An antibody Fv against a helix-turn-helix domain

The binder covered a polar surface of a helix-turn-helix domain protein from Planctomycetota. Helical lysine, arginine, asparagine and aspartate side chains made up much of it, alongside a largely basic stretch of strand and loop.

Target sequence: MALQNNSNSNEKTWPARPKNFPDLMTPTEAAMFLRLDQTGHTPKSAKRTLNYWRDNGFLNATKYARRVWFLKQELEKFLHKKTES

Starting Fv: VH: EVQLQESGPSLVKPSQTLSLTCSVTGDSVTSGYWSWIRKFPGNKLEYMGYINSSGSTSYHPSLKSRISITRDTSKNQYYLQLNSVTTEDTATYYCARTGEDYWGQGTSVTVSS VL: DIVLTQSPATLSVTPGDSVSLSCRASQSVSDYLHWYQQKSHESPRLLIKYTDERASGIPSRFSGSGSGTDFTLSINSVETEDFGMYFCQQSSGDPYTFGGGTKLEIK

Modelled complex:
Amino acid sequence: MALQNNSNSNEKTWPARPKNFPDLMTPTEAAMFLRLDQTGHTPKSAKRTLNYWRDNGFLNATKYARRVWFLKQELEKFLHKKTES
Amino acid sequence: EVQLQESGPSLVKPSQTLSLTCSVTGDSVTSGYWSWIRKFPGNKLEYMGYINSSGSTSYHPSLKSRISITRDTSKNQYYLQLNSVTTEDTATYYCARTGEDYWGQGTSVTVSS
Amino acid sequence: DIVLTQSPATLSVTPGDSVSLSCRASQSVSDYLHWYQQKSHESPRLLIKYTDERASGIPSRFSGSGSGTDFTLSINSVETEDFGMYFCQQSSGDPYTFGGGTKLEIK
Repeated sequence: MALQNNSNSNEKTWPARPKNFPDLMTPTEAAMFLRLDQTGHTPKSAKRTLNYWRDNGFLNATKYARRVWFLKQELEKFLHKKTES
Repeated sequence: EVQLQESGPSLVKPSQTLSLTCSVTGDSVTSGYWSWIRKFPGNKLEYMGYINSSGSTSYHPSLKSRISITRDTSKNQYYLQLNSVTTEDTATYYCARTGEDYWGQGTSVTVSS
Repeated sequence: DIVLTQSPATLSVTPGDSVSLSCRASQSVSDYLHWYQQKSHESPRLLIKYTDERASGIPSRFSGSGSGTDFTLSINSVETEDFGMYFCQQSSGDPYTFGGGTKLEIK
């Protein structure tokens, strides 16, 4: 099992998927919520993808306690926009 | 290609309001994060704030009582308003889409009697 | 505010030298640390985003490294067009902040 320093996407292997995702997620948790851990991404490449979506305004992050988080509601809103209608 | 251009006065008197316009072409001001950044004499940079795709704003706390960032989507422009200026607000002001490498050329603003 | 301290303030080098510029954060910024170059009379230019991702069009002689609180911009074999100011910027917490800059100048 890979040792997590700060539980960020800088690791080469994914941490265990949470059984229940919290309402306020770290970037790594958000990536797993979106199932980027199951689409061939490494944690680093998944975080790069999240950063791309943030930079282009497709996905909003929450800056709280001087850290970057993602609200479950924002991730769900993002997925709804990706859903064909 | 996204292009940004600042416009506004180069001289403002103390206690007045500084108003700047950023004109954007090549993308919509409703897409992404649109920022104001200033460079003081002595080459110090300050991130003043931004307006995001939903129209929500974030401001530097030291400016929060005096700053307003707004947009006009029909003109594809966004604006800086800085109230009650002092000589300490003398700087070069940039509009930018940070996270991407799109910056205006900068506009020099002097606050002086 | 998260304070970014850049060192040295001035770095004098000869073209062809390899150099490292330091940025130290007052608290962890994870990898939300970006590097900009600004030459006289020009707008800032993004070099490195998210610690180690070169921005589009940036030559491979520029690289970034670090994590948490200690970050480095490396320039392998400095070219004459590289002289100017270098700033780090964090986007981990509001307000976003810049470092004080490092001036890279010809010896």

H: and L: mark the binder's heavy and light chains, each numbered sequentially rather than by an antibody convention; residues without a prefix belong to the target. All structures and outcomes here were computed, and no affinity was measured. Each step was compared with the parent, the best design up to that point, which stayed in place unless a variant improved on it.

Step 1, H:Y33G, made predicted binding much weaker. H:Tyr33 in CDR-H1 had only grazed Arg54 and Asn60, yet the glycine variant could not be placed reliably on the target. Such light contacts did not explain the loss, though the ring may have supported the surrounding loops.

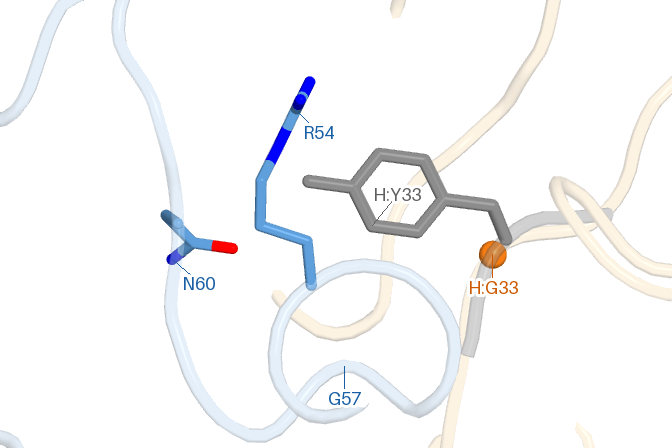
H:Y33G is overlaid on the parent's pose near Arg54, Gly57 and Asn60, with the old side chain gray, the new one orange and target residues blue. The close-ups each come from a single predicted structure, whose polar contacts are dashed; the discussion ignores those that don't recur across predictions.

Step 2, L:Y50N, was predicted to be severely damaging. L:Tyr50 in CDR-L2 had rested against Asn51 and Asp55 and hydrogen-bonded to the latter. Asparagine, though polar, probably lacked the reach and flat surface to do the same, and the binding mode became uncertain.

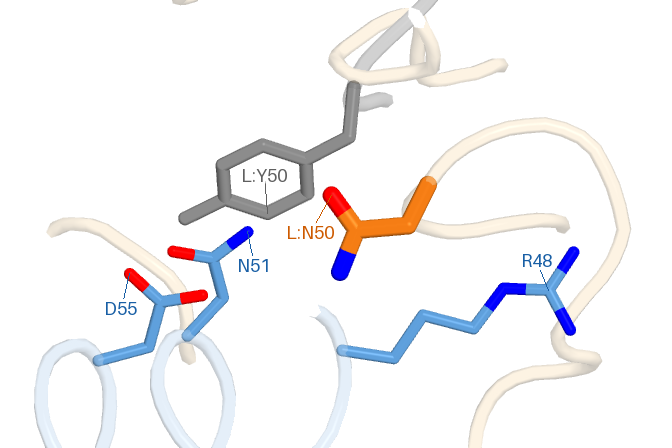
L:Y50N is shown with Arg48, Asn51 and Asp55.

With L:D31Y in step 3, predicted binding was again far weaker. L:Asp31 in CDR-L1 had lain against Lys47 and formed a salt bridge with it. Tyrosine removed the charge and added bulk, either of which could explain why no dependable complex emerged.

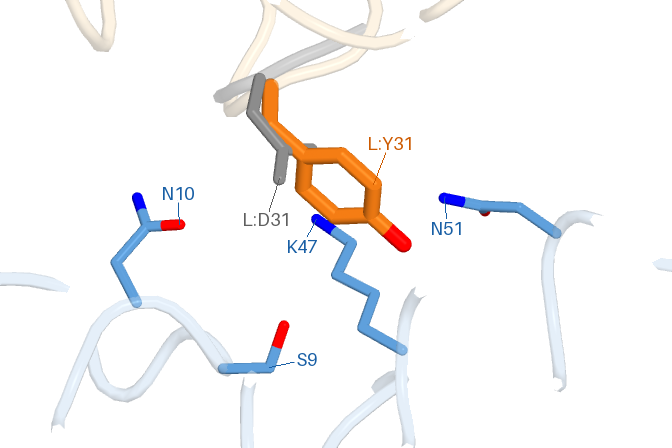
L:D31Y is overlaid on the parent's pose near Lys47 and Asn51.

Step 4 combined H:Y33N + L:D52M + L:G93E, and predicted binding was weaker. Methionine could not reproduce the salt bridge from L:Asp52 to Lys44, while H:Tyr33 and L:Gly93 had made only marginal contacts, the latter with Arg66. The variant's placement was unreliable, and no single change could be blamed.

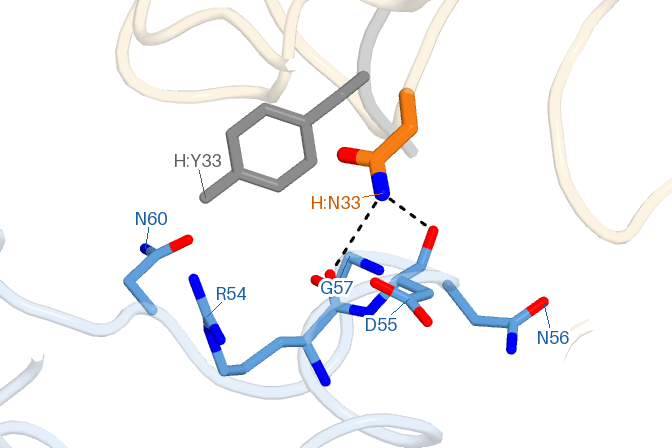
H:Y33N is shown with Arg54, Asp55 and Asn60.

In step 5, L:D31S + L:Y32I + L:S92D was predicted to be highly damaging. The changes removed the acid paired with Lys47 and the tyrosine that hydrogen-bonded to it and lay against Val68. They also replaced a serine bonded to the Arg66 backbone. Disturbing several partners of Lys47 at once was a plausible cause, but the model was too uncertain to show it.

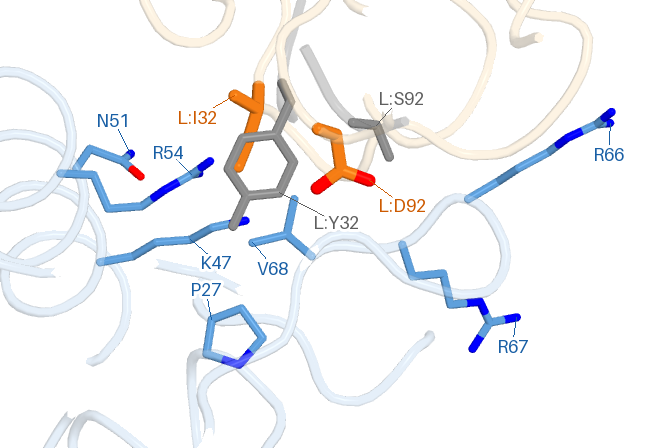
L:Y32I and L:S92D are overlaid on the parent's pose near Lys47, Arg66 and Val68.

Step 6, L:Q27W, gave stronger predicted binding and became the parent. L:Gln27 in CDR-L1 had both touched and hydrogen-bonded to Arg66. Tryptophan kept only the packing, and L:Tyr32 also lost its hydrogen bond to Lys47. A broad indole suits the flat, charged end of arginine, which may have outweighed those losses.

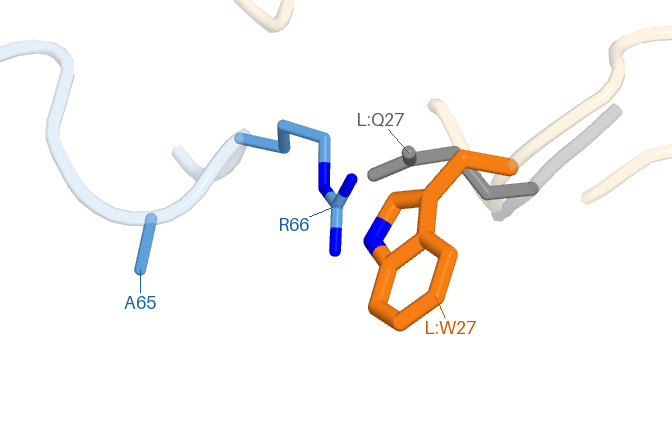
L:Q27W is shown with Ala65 and Arg66.

Predicted binding became much weaker with L:Y50K in step 7. Lysine might in principle have paired with Asp55, but no credible arrangement was found. A flexible cation was apparently a poor substitute for the ring against Asn51 and Asp55, particularly on so basic a surface.

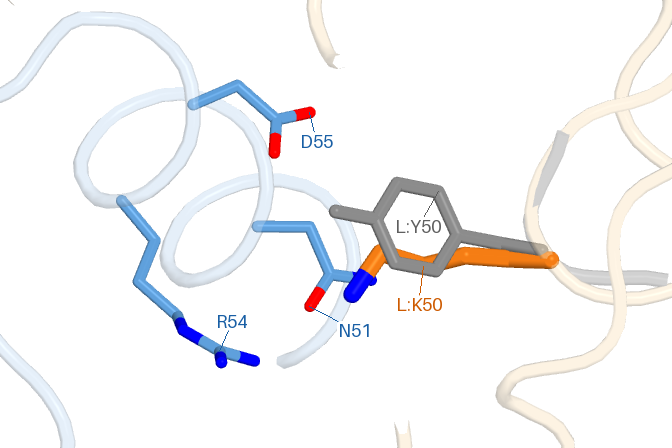
L:Y50K is overlaid on the parent's pose near Asn51, Arg54 and Asp55.

Step 8, L:S30R + L:Y50F + L:Y96N, was predicted to be very damaging. The replaced side chains had hydrogen-bonded to Lys47, Asp55 and Lys63, respectively, and the new arginine brought positive charge toward Lys47. With the complex poorly defined and the changes made together, the value of the L:Tyr50 hydroxyl alone remained unknown.

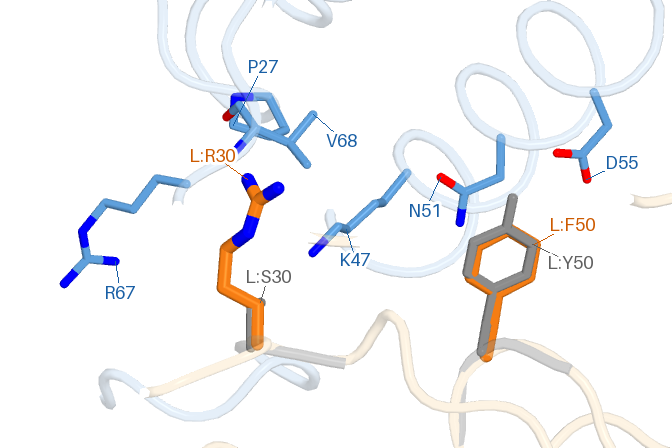
L:Y50F and L:S30R are overlaid on the parent's pose near Lys47, Asn51 and Asp55.

L:Y50I, in step 9, left predicted binding far weaker and the Fv without a trustworthy position. Branched isoleucine offered neither an aromatic face for Asn51 nor a donor for Asp55. Hydrophobic bulk alone seemed insufficient here.

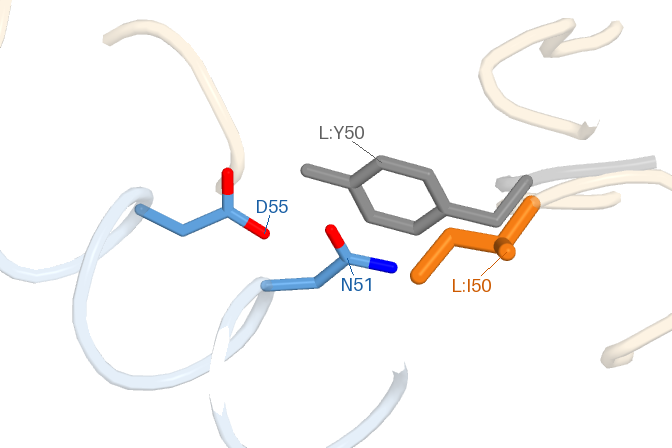
L:Y50I is overlaid on the parent's pose near Asn51 and Asp55.

Step 10 reversed a charge in CDR-H3 with H:R97E, and predicted binding was weaker. H:Arg97 had hydrogen-bonded to Asn56, whereas glutamate merely brushed Asp55. The acid had probably arrived at a locally negative part of an otherwise basic site.

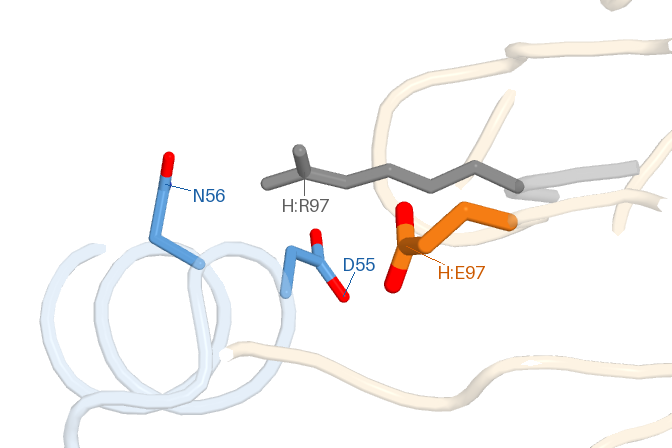
H:R97E is shown with Asp55 and Asn56.

Step 11, L:S92P in CDR-L3, was predicted to be damaging. Proline traded the serine's bond to the Arg66 backbone for contact with Arg67. The L:Gly93 backbone gained a hydrogen bond to Lys63 and L:Asp52 a salt bridge to Arg48, but H:Tyr50 and L:Tyr96 both lost their bonds to Lys63. The rigid residue may have reshaped the loop at the expense of that network.

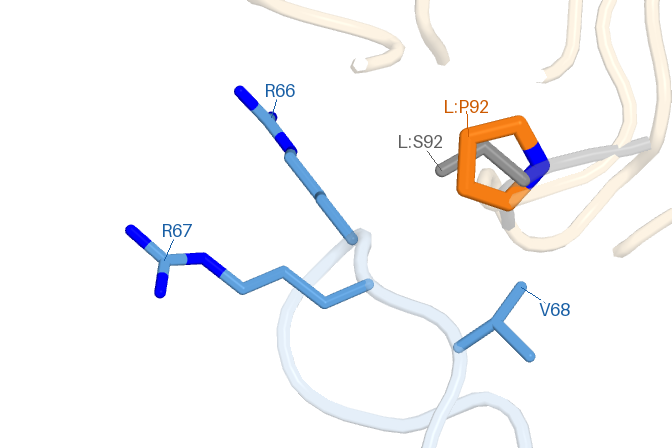
L:S92P is shown with Arg66, Arg67 and Val68.

L:G93D in step 12 was predicted to be advantageous and was carried forward. Glycine had only skimmed Lys63 and Arg66, while aspartate settled against Arg66. L:Ile2 lost contact with that arginine, and L:Ser92 lost its bond to the backbone there. Placing a carboxylate beside the positive charge probably more than compensated.

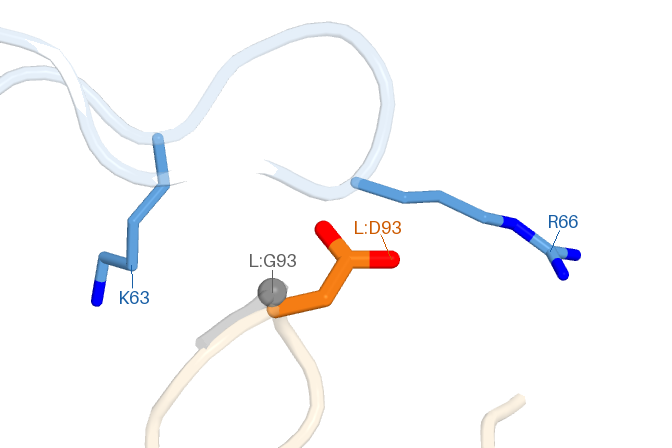
L:G93D is shown with Lys63 and Arg66.

Step 13, H:Y33R + H:S53P + L:D31Y, produced much weaker predicted binding and no reliable complex. H:Tyr33 had been in slight contact with Arg54 and Asp55, and H:Ser53 with Gly57 and Asn60. L:D31Y again removed the salt bridge to Lys47 and, judging from step 3, might have sufficed to cause the loss.

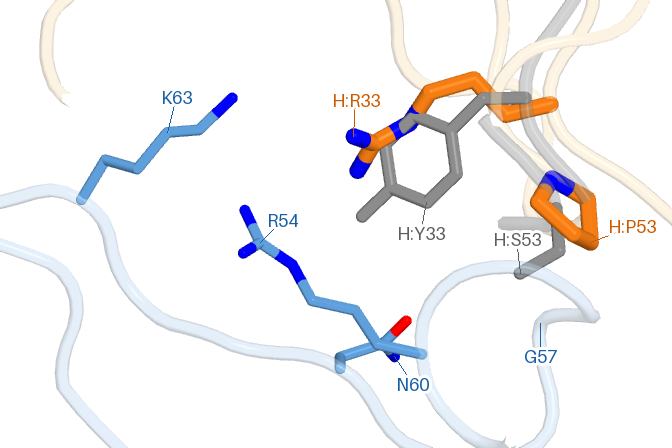
H:Y33R and H:S53P are overlaid on the parent's pose near Arg54, Gly57 and Asn60.

With H:T98Q + H:E100Y + L:S92G in step 14, predicted binding was stronger, and all three changes entered the parent. In CDR-H3, glutamine hydrogen-bonded to Asp55 where threonine had made no lasting contact. Tyrosine lay against Asn56 and bonded to it, where glutamate had hardly reached. L:Gly92 stayed as peripheral as the serine, and L:Tyr96 lost its packing against Lys63. The new heavy-chain contacts offered the likeliest explanation, although no change was tested alone.

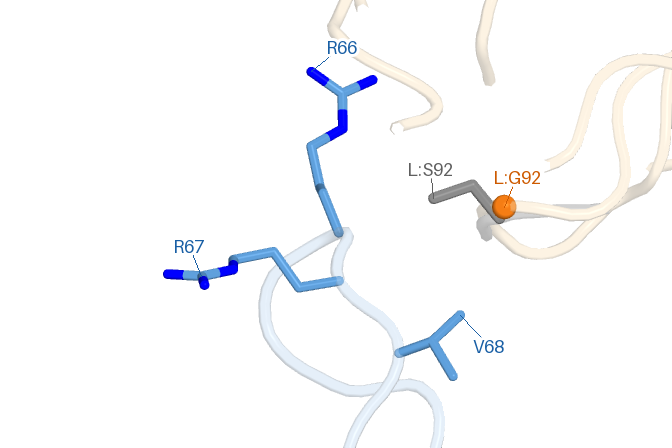
L:S92G is shown with Arg66, Arg67 and Val68.

Step 15, H:Y33W + H:Y100L + L:S28E, was predicted to be damaging. Leucine lost the tyrosine's hold on Asn56, and H:Arg97 lost a hydrogen bond to the Asp55 backbone, although H:Gln98 moved into closer contact with Asp55. H:Trp33 only grazed Asn60 and Lys63, and L:Glu28 remained at the fringe of Arg66. The result was consistent with a role for H:Tyr100 without isolating it.

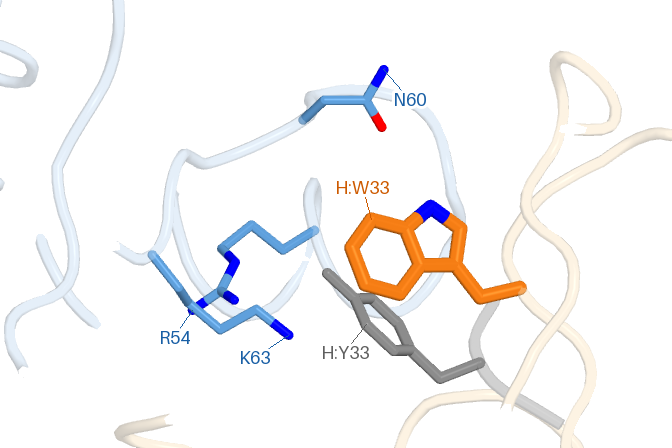
H:Y33W is shown with Arg54, Asn60 and Lys63.

Removing a hydroxyl with L:Y32F in step 16 made predicted binding weaker. Phenylalanine kept the contact with Val68 but lost the one with Lys47. Although the hydrogen bond to that lysine had disappeared in step 6, the hydroxyl may still have helped the ring sit against it.

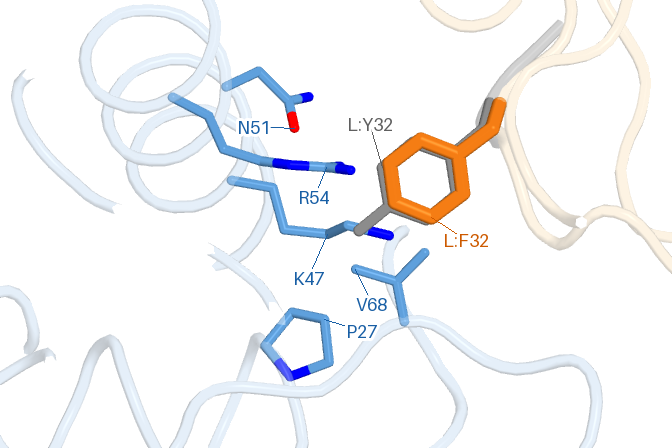
L:Y32F is shown with Lys47, Asn51 and Val68.

In step 17, H:G32L also gave weaker predicted binding. Leucine pressed against Asn56, which the CDR-H1 glycine had scarcely touched. H:Arg97, H:Gln98 and H:Tyr100 lost their hydrogen bonds to Asp55 and Asn56, while H:Gln98 found the Arg54 backbone and L:Tyr96 regained packing against Lys63. The added bulk appeared to displace CDR-H3 from its partners.

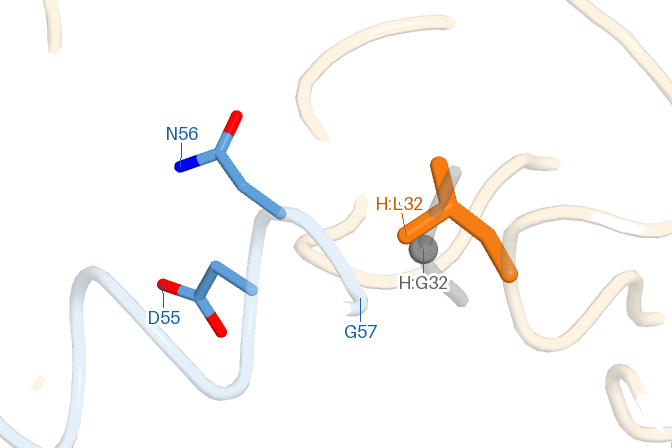
H:G32L is shown with Asp55, Asn56 and Gly57.

The best design overall came from step 14 and carried H:T98Q + H:E100Y + L:Q27W + L:S92G + L:G93D. Its predicted binding was much stronger than that of the starting Fv, with a confidently modelled interface in which L:Asp93 formed a salt bridge to Arg66.

Final Fv: VH: EVQLQESGPSLVKPSQTLSLTCSVTGDSVTSGYWSWIRKFPGNKLEYMGYINSSGSTSYHPSLKSRISITRDTSKNQYYLQLNSVTTEDTATYYCARQGYDYWGQGTSVTVSS VL: DIVLTQSPATLSVTPGDSVSLSCRASWSVSDYLHWYQQKSHESPRLLIKYTDERASGIPSRFSGSGSGTDFTLSINSVETEDFGMYFCQQSGDDPYTFGGGTKLEIK

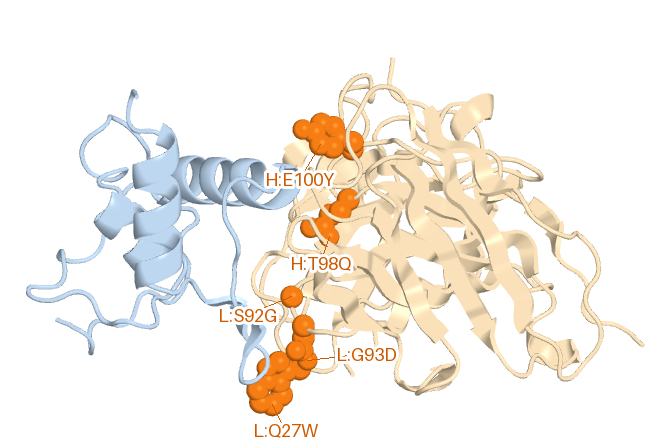
The final complex is shown with the target pale blue, the binder pale orange and side chains that differ from the start as orange spheres.

The predictions favored acids facing the target's basic residues: L:Asp31 at Lys47, L:Asp52 and L:Glu53 at Lys44 and Arg48, L:Asp93 at Arg66, and L:Asp94 at Lys63, though only L:Asp31 and L:Asp93 were probed by single changes. They also favored aromatic side chains, with L:Trp27 against Arg66, L:Tyr32 against Lys47 and Val68, and L:Tyr50 across Asn51 and Asp55, while H:Tyr50 and L:Tyr96 hydrogen-bonded to Lys63. Around Asp55 and Asn56, the preferred partners were hydrogen-bond donors, namely H:Arg97, H:Gln98 and H:Tyr100.

The same predictions argued against an acid at H:97, proline at L:92, bulk at H:32 and loss of the acid at L:31. They favored keeping tyrosine at L:32, L:50 and H:33, even though the last made little direct contact.